# Side-chain changes in a minibinder against a DsrE/DsrF-like protein

The target was a DsrE/DsrF-like family protein from Pseudomonadota.

Target sequence: MTNAIKTFALALLFAAPLTATAENQKAKDGNRGNTVEEVLVILSSDSLQTQGMAMVLSNTMAQKGAKVNVLLCDEAGDLALKAYKAEPLAPKNVTPGQMLRGLMKAGGAVNVCALYLPNSEYSKDDLLDGVGVATPPAMAGQMLDRKMRTFTF

Starting binder sequence: SDEDAAAVRQTLQNMAQGVRDFPEDLADVLRKQAEVRAALAAAAGSSGEVREQLERRLRLLQQREVRIYRKYGGMFPRLRARLQRAIARLLA

Here is the predicted structure of the unmutated complex.
């Protein structure tokens, strides 16, 4: 009985509506016609609380149906490291890096600035799987895109 | 309250984790610095480019060490203050 319930949930995830489920996810989010659908969050602060709030807001915007792109610059690039460690933040006792990983699992795109790795001790292999390195043309293109609202932290 | 007791416990757990993490982070960066210093010594006859790259890497590792001190030096006082407040609420 318990296995049958888990199988039902998994089957719903694998049903052909996964392509129509992407469309169903849009329908589930409803009347978003007056909200910004795509965002670029640039995070460069070395402040733990600022990093945390930027991640809370990024995850919350994703939950509201926005397509969230995160660009990590300067010391904030450390959030994308496999070995990332930080003080957990009250009240939920999570780190900004844990929030970033949650955002990625929810479909958020994450890149580090082109300057991050060359000016650090790290290489691309030290970054979380799925984290890219943004180029200046790509970053500038996103910032100039009128369909995308940019927030900096 | 039960929430206040939980906050005390969680803050103590976070402090304990920091005590474990700080030496690990520091040891890693100091080991890497030692490796670069050894490479610089071995590169005495090498081109200026090779030595310059190693010196740049050493500077980056030294900057990382400073960031480690700043990170944990900020973390422990913040957790101490949170603990004091949670204890005060629990005992009120």
């Amino acid at each position: 009985m318990t296995n049958a319930i888990k199988t039902f949930a998994l089957a719903l995830l694998f049903a052909a509506p996964l392509t129509a489920t992407a469309e169903n996810q849009k329908a589930k989010d409803g009347n978003r016609g007056n909200t910004v659908e795509e965002v670029l969050v640039i995070l460069s602060s070395d402040s733990l609380q600022t990093q945390g709030m930027a991640m809370v807001l990024s995850n919350t915007m994703a939950q509201k149906g926005a397509k969230v792109n995160v660009l990590l610059c300067d010391e904030a690039g450390d959030l994308a490291l496999k070995a990332y460690k930080a003080e957990p933040l009250a009240p939920k006792n999570v780190t900004p890096g844990q929030m970033l990983r949650g955002l990625m699992k929810a479909g958020g795109a994450v890149n580090v600035c082109a300057l991050y790795l060359p000016n650090s001790e790290y290489s691309k292999d030290d970054l979380l799987d799925g984290v890219g390195v943004a180029t200046p043309p790509a970053m500038a293109g996103q910032m100039l895109d009128r369909k995308m609202r940019t927030f900096t932290f | 309250s039960d929430e206040d007791a939980a906050a005390v416990r969680q803050t103590l757990q976070n402090m304990a984790q920091g005590v474990r993490d700080f030496p690990e982070d520091l040891a890693d960066v100091l080991r890497k610095q030692a490796e670069v210093r050894a490479a610089l010594a071995a590169a005495a006859g090498s081109s200026g480019e090779v030595r310059e790259q190693l010196e740049r890497r050493l500077r980056l590792l030294q900057q990382r060490e400073v960031r480690i001190y700043r990170k944990y030096g900020g973390m422990f006082p913040r957790l101490r203050a949170r603990l004091q407040r949670a204890i005060a609420r629990l005992l009120a």

All structures here were computed, and every effect on binding is a prediction drawn from them, not a measurement.

## Trial 1: R56Y, R78M, L79T

The prediction for R56Y, R78M and L79T together was a large loss, with no reliable bound pose. In the parent, the starting design, all three sites lay on helix 2. Arg56 hydrogen-bonded to target Asn119, while Arg78 formed a salt bridge with target Glu87 and Leu79 packed against it. Removing both a charge and a packing partner from Glu87 may have hurt, but no change was isolated.

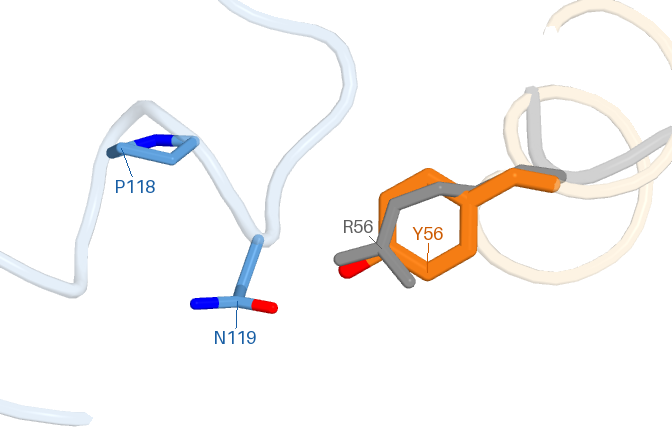
R56Y near target Pro118 and Asn119, with the old side chain gray, the new one orange and target residues blue. Each close-up shows one of several predicted models, with close polar atoms joined by dashes; some don't hold up in repeat predictions, and the text doesn't count them.

## Trial 2: R70P, M75A, R82E

The computed verdict on R70P, M75A and R82E was greatly reduced binding, again without a credible pose. Binder Arg70 had paired with target Asp46 and Glu75, while binder Met75 and Arg82 had met target Glu87 through packing and a salt bridge, respectively. Proline could have disrupted helix 2, alanine offered less surface, and glutamate brought a like charge toward Glu87.

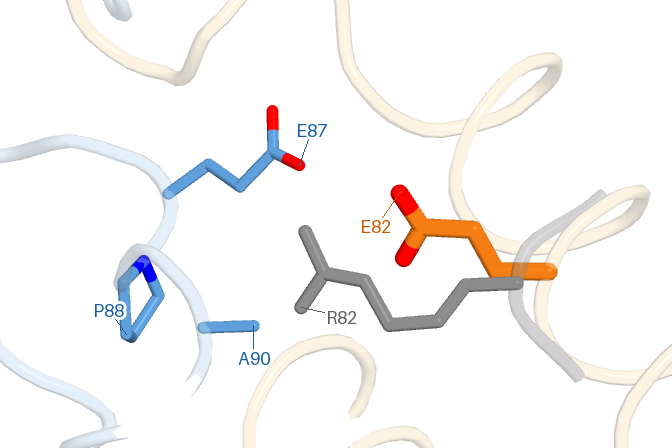
R82E, laid onto the parent's pose, with target Glu87, Pro88 and Ala90.

## Trial 3: R67K

The R67K mutant was expected to bind about as well as the parent. On helix 2, lysine kept the arginine's packing against target Glu75 and added a salt bridge to it, while binder Arg70 lost its bridge to target Asp46. The gain and loss may have offset each other. The parent was retained.

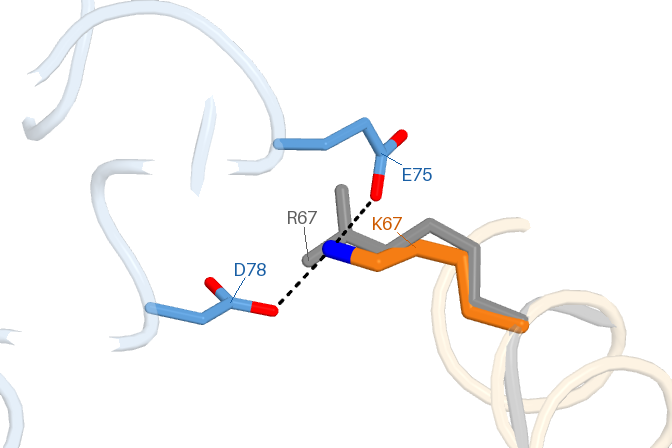
R67K beside target Glu75 and Asp78.

## Trial 4: E24L, L60V, L79Q

E24L, L60V and L79Q were together predicted to be roughly neutral, and were not kept. On helix 1, Leu24 gave up the glutamate's salt bridge to target Lys85, and binder Asn14 lost its hydrogen bond to target Asn93. On helix 2, the shorter Val60 still touched target Ser120 but no longer Asn119, and Gln79 hydrogen-bonded to target Glu87 where leucine had packed. These sites seemed tolerant, although opposing effects could have cancelled.

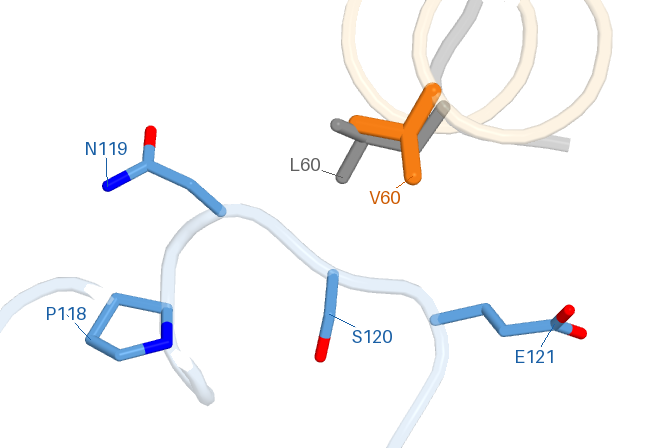
L60V beside the target loop from Pro118 to Glu121.

## Trial 5: N14F

The modelled verdict on N14F was improved binding. Asn14, on helix 1, had rested against target Pro88 and hydrogen-bonded to target Asn93. Phenylalanine packed against both, and its broad aromatic face plausibly suited the proline ring better.

Nearby contacts shifted too. Binder Arg82 exchanged its salt bridge with target Glu87 for packing on Ala90 and a hydrogen bond to Asn93. Binder Met75 reached target Ala86, while binder Gln10 lost its packing on Asn93. This variant became the parent.

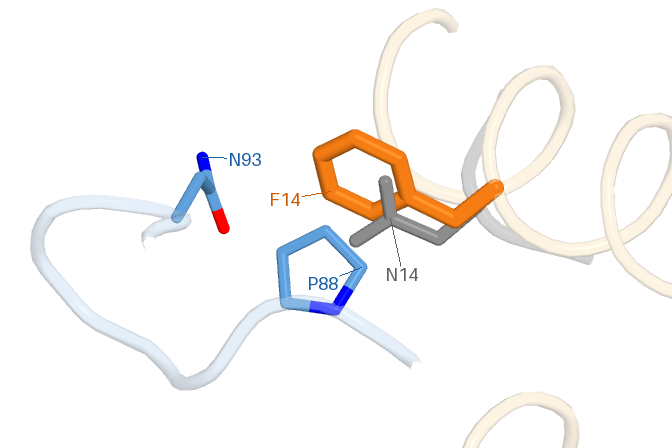
N14F beside target Pro88 and Asn93.

## Trial 6: T11V

The T11V mutant was expected to bind much as the parent did, and was not adopted. Neither threonine nor the similarly sized valine made lasting contact with the target from this helix 1 site, so the hydroxyl group appeared to matter little.

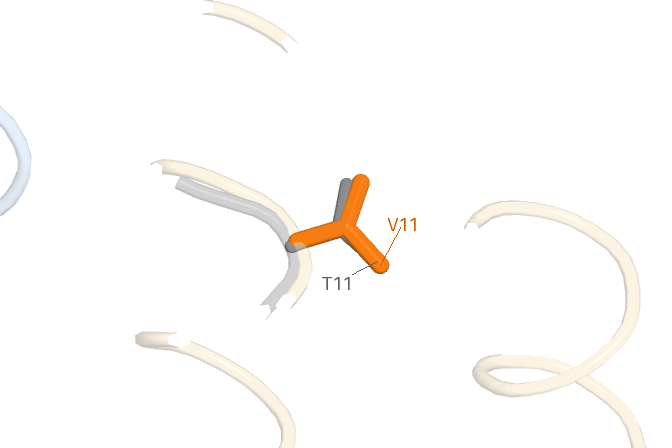
T11V, with the old binder laid onto the new pose and no target residue close enough to draw.

## Trial 7: R82Y

R82Y was assessed as a large predicted loss, and no dependable pose emerged. From helix 2, Arg82 had hydrogen-bonded to the backbone of target Pro88 and to Asn93, and had packed on Ala90. Tyrosine probably could not reproduce the flexible reach and multiple hydrogen-bond donors of arginine. Because this change came alone, it marked position 82 as sensitive.

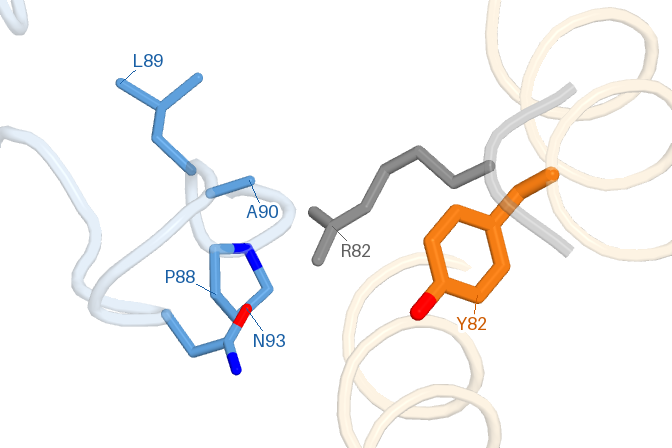
R82Y, laid onto the parent's pose, with target Pro88, Leu89, Ala90 and Asn93.

## Trial 8: A7T, R56Y, I87L

The predicted verdict on A7T, R56Y and I87L was reduced binding. Binder positions 7 and 87 had no steady contact with the target before or after. Tyr56 kept the hydrogen bond to target Asn119 but lacked the arginine's bond to the Pro118 backbone. Binder Met75, Leu79 and Arg82 also lost packing on target Ala86, Glu87 and Ala90, respectively. Tyr56 was thus compatible with a bound pose, though its share of the loss was unresolved.

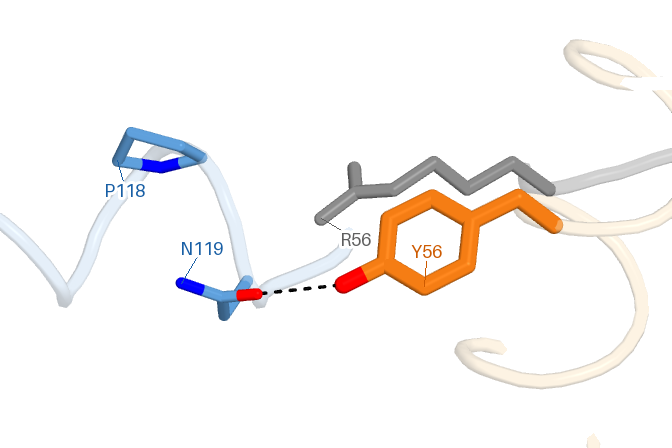
R56Y beside target Pro118 and Asn119.

## Trial 9: R64L, R67Y, R82K

The R64L, R67Y, R82K mutant was expected to bind far less avidly than the parent, and had no trustworthy pose. On helix 2, Arg64 had formed a salt bridge with target Glu121 and a hydrogen bond with Tyr122. Arg67 had packed on target Glu75 and paired with Asp78. Leucine and tyrosine removed both positive charges from this acidic surface. Lys82 kept its charge but may have been unable to span target Pro88 and Asn93.

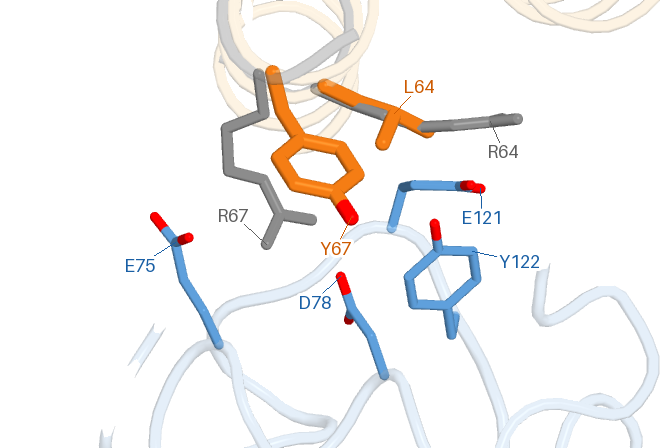
R67Y and R64L, laid onto the parent's pose, with target Glu75, Asp78, Glu121 and Tyr122.

## Trial 10: D2E, D25E, G74E

D2E, D25E and G74E together gave a predicted gain. On helix 1, Glu25 packed against target Lys85 where aspartate had formed a salt bridge, and binder Asp21 gained a bridge to that lysine. Binder positions 2 and 74 made no lasting target contact in either form. Glutamate favors helices more than aspartate or glycine does, so a steadier fold may have contributed. All three changes entered the new parent.

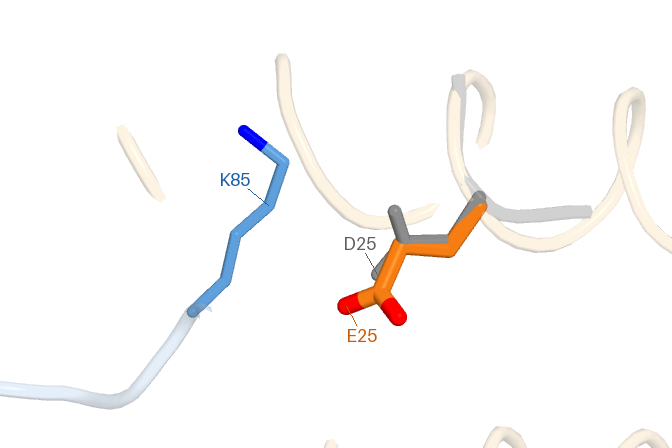
D25E beside target Lys85.

## Trial 11: G18T

The computed verdict on G18T was weaker binding. Neither glycine nor threonine at this helix 1 site engaged the target, so the contacts did not explain the loss. A branched side chain may have crowded the binder's own structure.

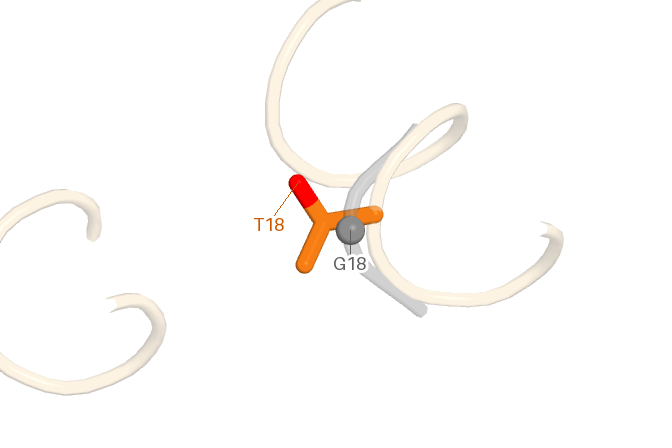
G18T, with no target residue close enough to draw.

## Trial 12: G18T, Q53K, V66A

The G18T, Q53K, V66A mutant was expected to bind less avidly than the parent. None of these binder sites held a target contact before or after, and binder Arg78 even gained packing on target Glu87. Thr18, already unfavorable alone, was the likeliest cause, and the two helix 2 changes did not rescue it.

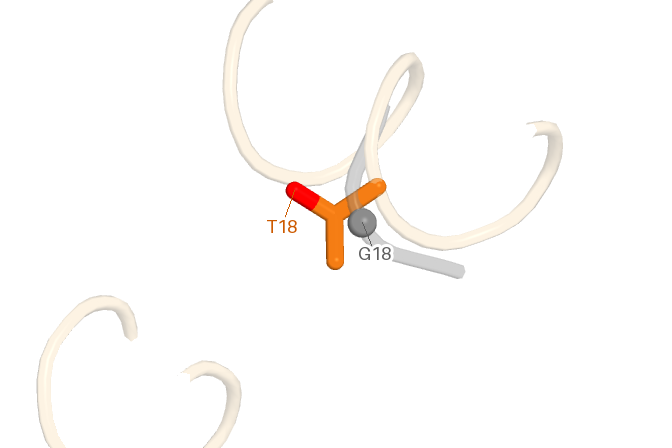
G18T in the triple mutant, with no target residue near enough to show.

## Trial 13: L61I, R64Q, R67E

L61I, R64Q and R67E were judged a large predicted loss, leaving the pose uncertain. On helix 2, Leu61 and Arg64 had packed on target Glu121, with Arg64 also salt-bridging to it and hydrogen-bonding to Tyr122. Arg67 had lain against target Glu75. Isoleucine altered the packing shape, glutamine removed a positive charge and glutamate reversed another. As in trial 9, a poorer match to the target's acids was a plausible cause.

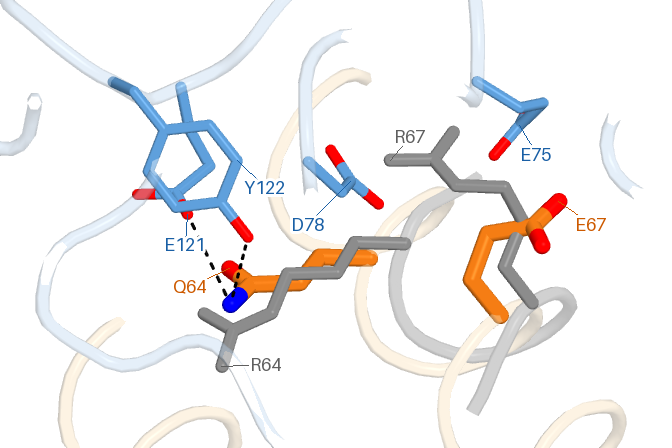
R64Q and R67E with target Glu75, Asp78, Glu121 and Tyr122.

## Trial 14: R57M, L60M, M75L

The modelled verdict on R57M, L60M and M75L was sharply reduced binding, with no convincing pose. On helix 2, Arg57 had hydrogen-bonded to the backbone of target Glu121, which a methionine side chain could not replicate. Leu60 had packed on target Asn119 and Ser120, and Met75 on target Ala86 and Glu87. Their replacements stayed hydrophobic but differed in shape, so either lost bonding or poorer fit could have been responsible.

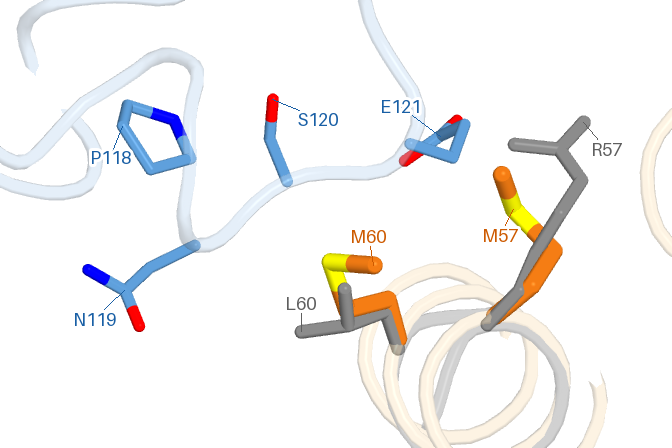
L60M and R57M, laid onto the parent's pose, with target Pro118 through Glu121.

## Trial 15: P23G, E52Y, V66A

The P23G, E52Y, V66A mutant was expected to bind more avidly than the parent, and replaced it. None of these binder sites touched the target steadily in either design, so the contacts offered no explanation. Removing proline from helix 1 may have eased strain, and alanine suits helix 2 better than valine in general, but the contributions could not be separated.

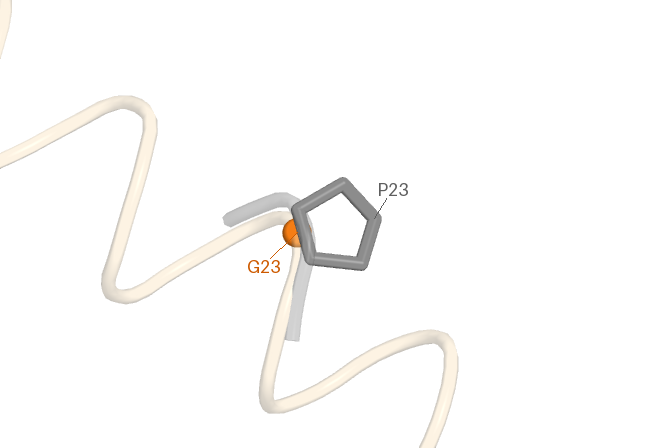
P23G, with no target residue close enough to draw.

## Trial 16: E25P

The prediction for E25P was a large loss. Binder Glu25 only grazed target Lys85 in the parent, and proline made no lasting contact. Yet binder Asp21 and Glu24 both lost their salt bridges to Lys85, and binder Arg57 lost its bond to the target Glu121 backbone. A new bridge from binder Lys71 to target Glu75 did not compensate. Proline, lacking a backbone NH, probably distorted helix 1 and displaced its neighbors.

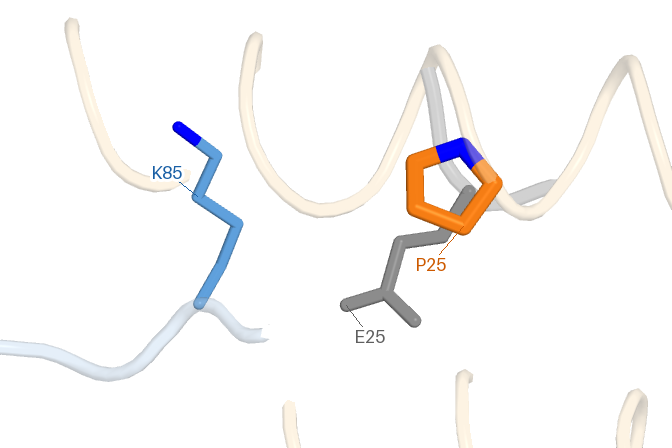
E25P beside target Lys85.

## What this target wants from a binder

The best design came from trial 15 and carried D2E, N14F, P23G, D25E, E52Y, V66A and G74E. It was predicted to bind far better than the starting design, with a confidently modelled interface.

Final binder sequence: SEEDAAAVRQTLQFMAQGVRDFGEELADVLRKQAEVRAALAAAAGSSGEVRYQLERRLRLLQQREARIYRKYGEMFPRLRARLQRAIARLLA

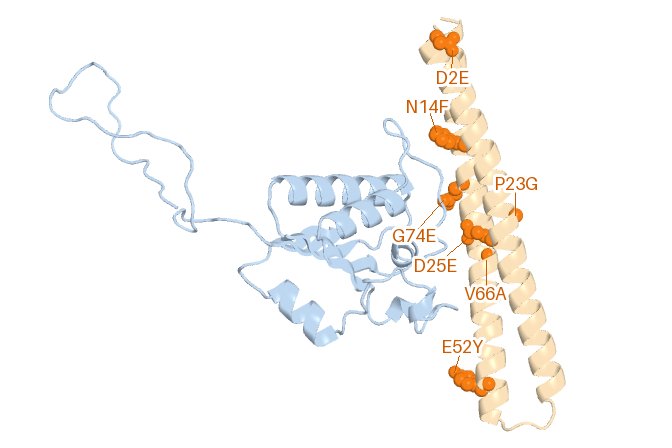
The final complex, with the target pale blue, the binder pale orange and side chains that differ from the start as orange spheres.

The predictions favored a positively charged helix 2 facing the target's acids. Binder Arg70 paired with target Asp46 and Glu75, Arg67 with Asp78, and Arg78 with Glu87, and lysine was tolerated at position 67. From helix 1, binder Lys32 paired with target Glu121, while the acidic Asp21 and Glu24 met target Lys85.

Along the target's loops, the models favored packing combined with hydrogen-bond donors. The clearest single-change evidence supported binder Phe14 against target Pro88 and Asn93, and arginine at position 82 beside the same residues. Binder Met75 and Leu79 covered target Glu87. Binder Leu60 and Leu61 packed on the loop from target Pro118 to Tyr122, to which Arg56, Arg57 and Arg64 hydrogen-bonded. Support for these latter positions came from contacts and combined changes.

The predictions argued against tyrosine at binder position 82, proline at 25, threonine at 18, and stripping several arginines from helix 2 at once. Sites without target contacts also shifted predicted binding in both directions, so they could not be treated as free to vary.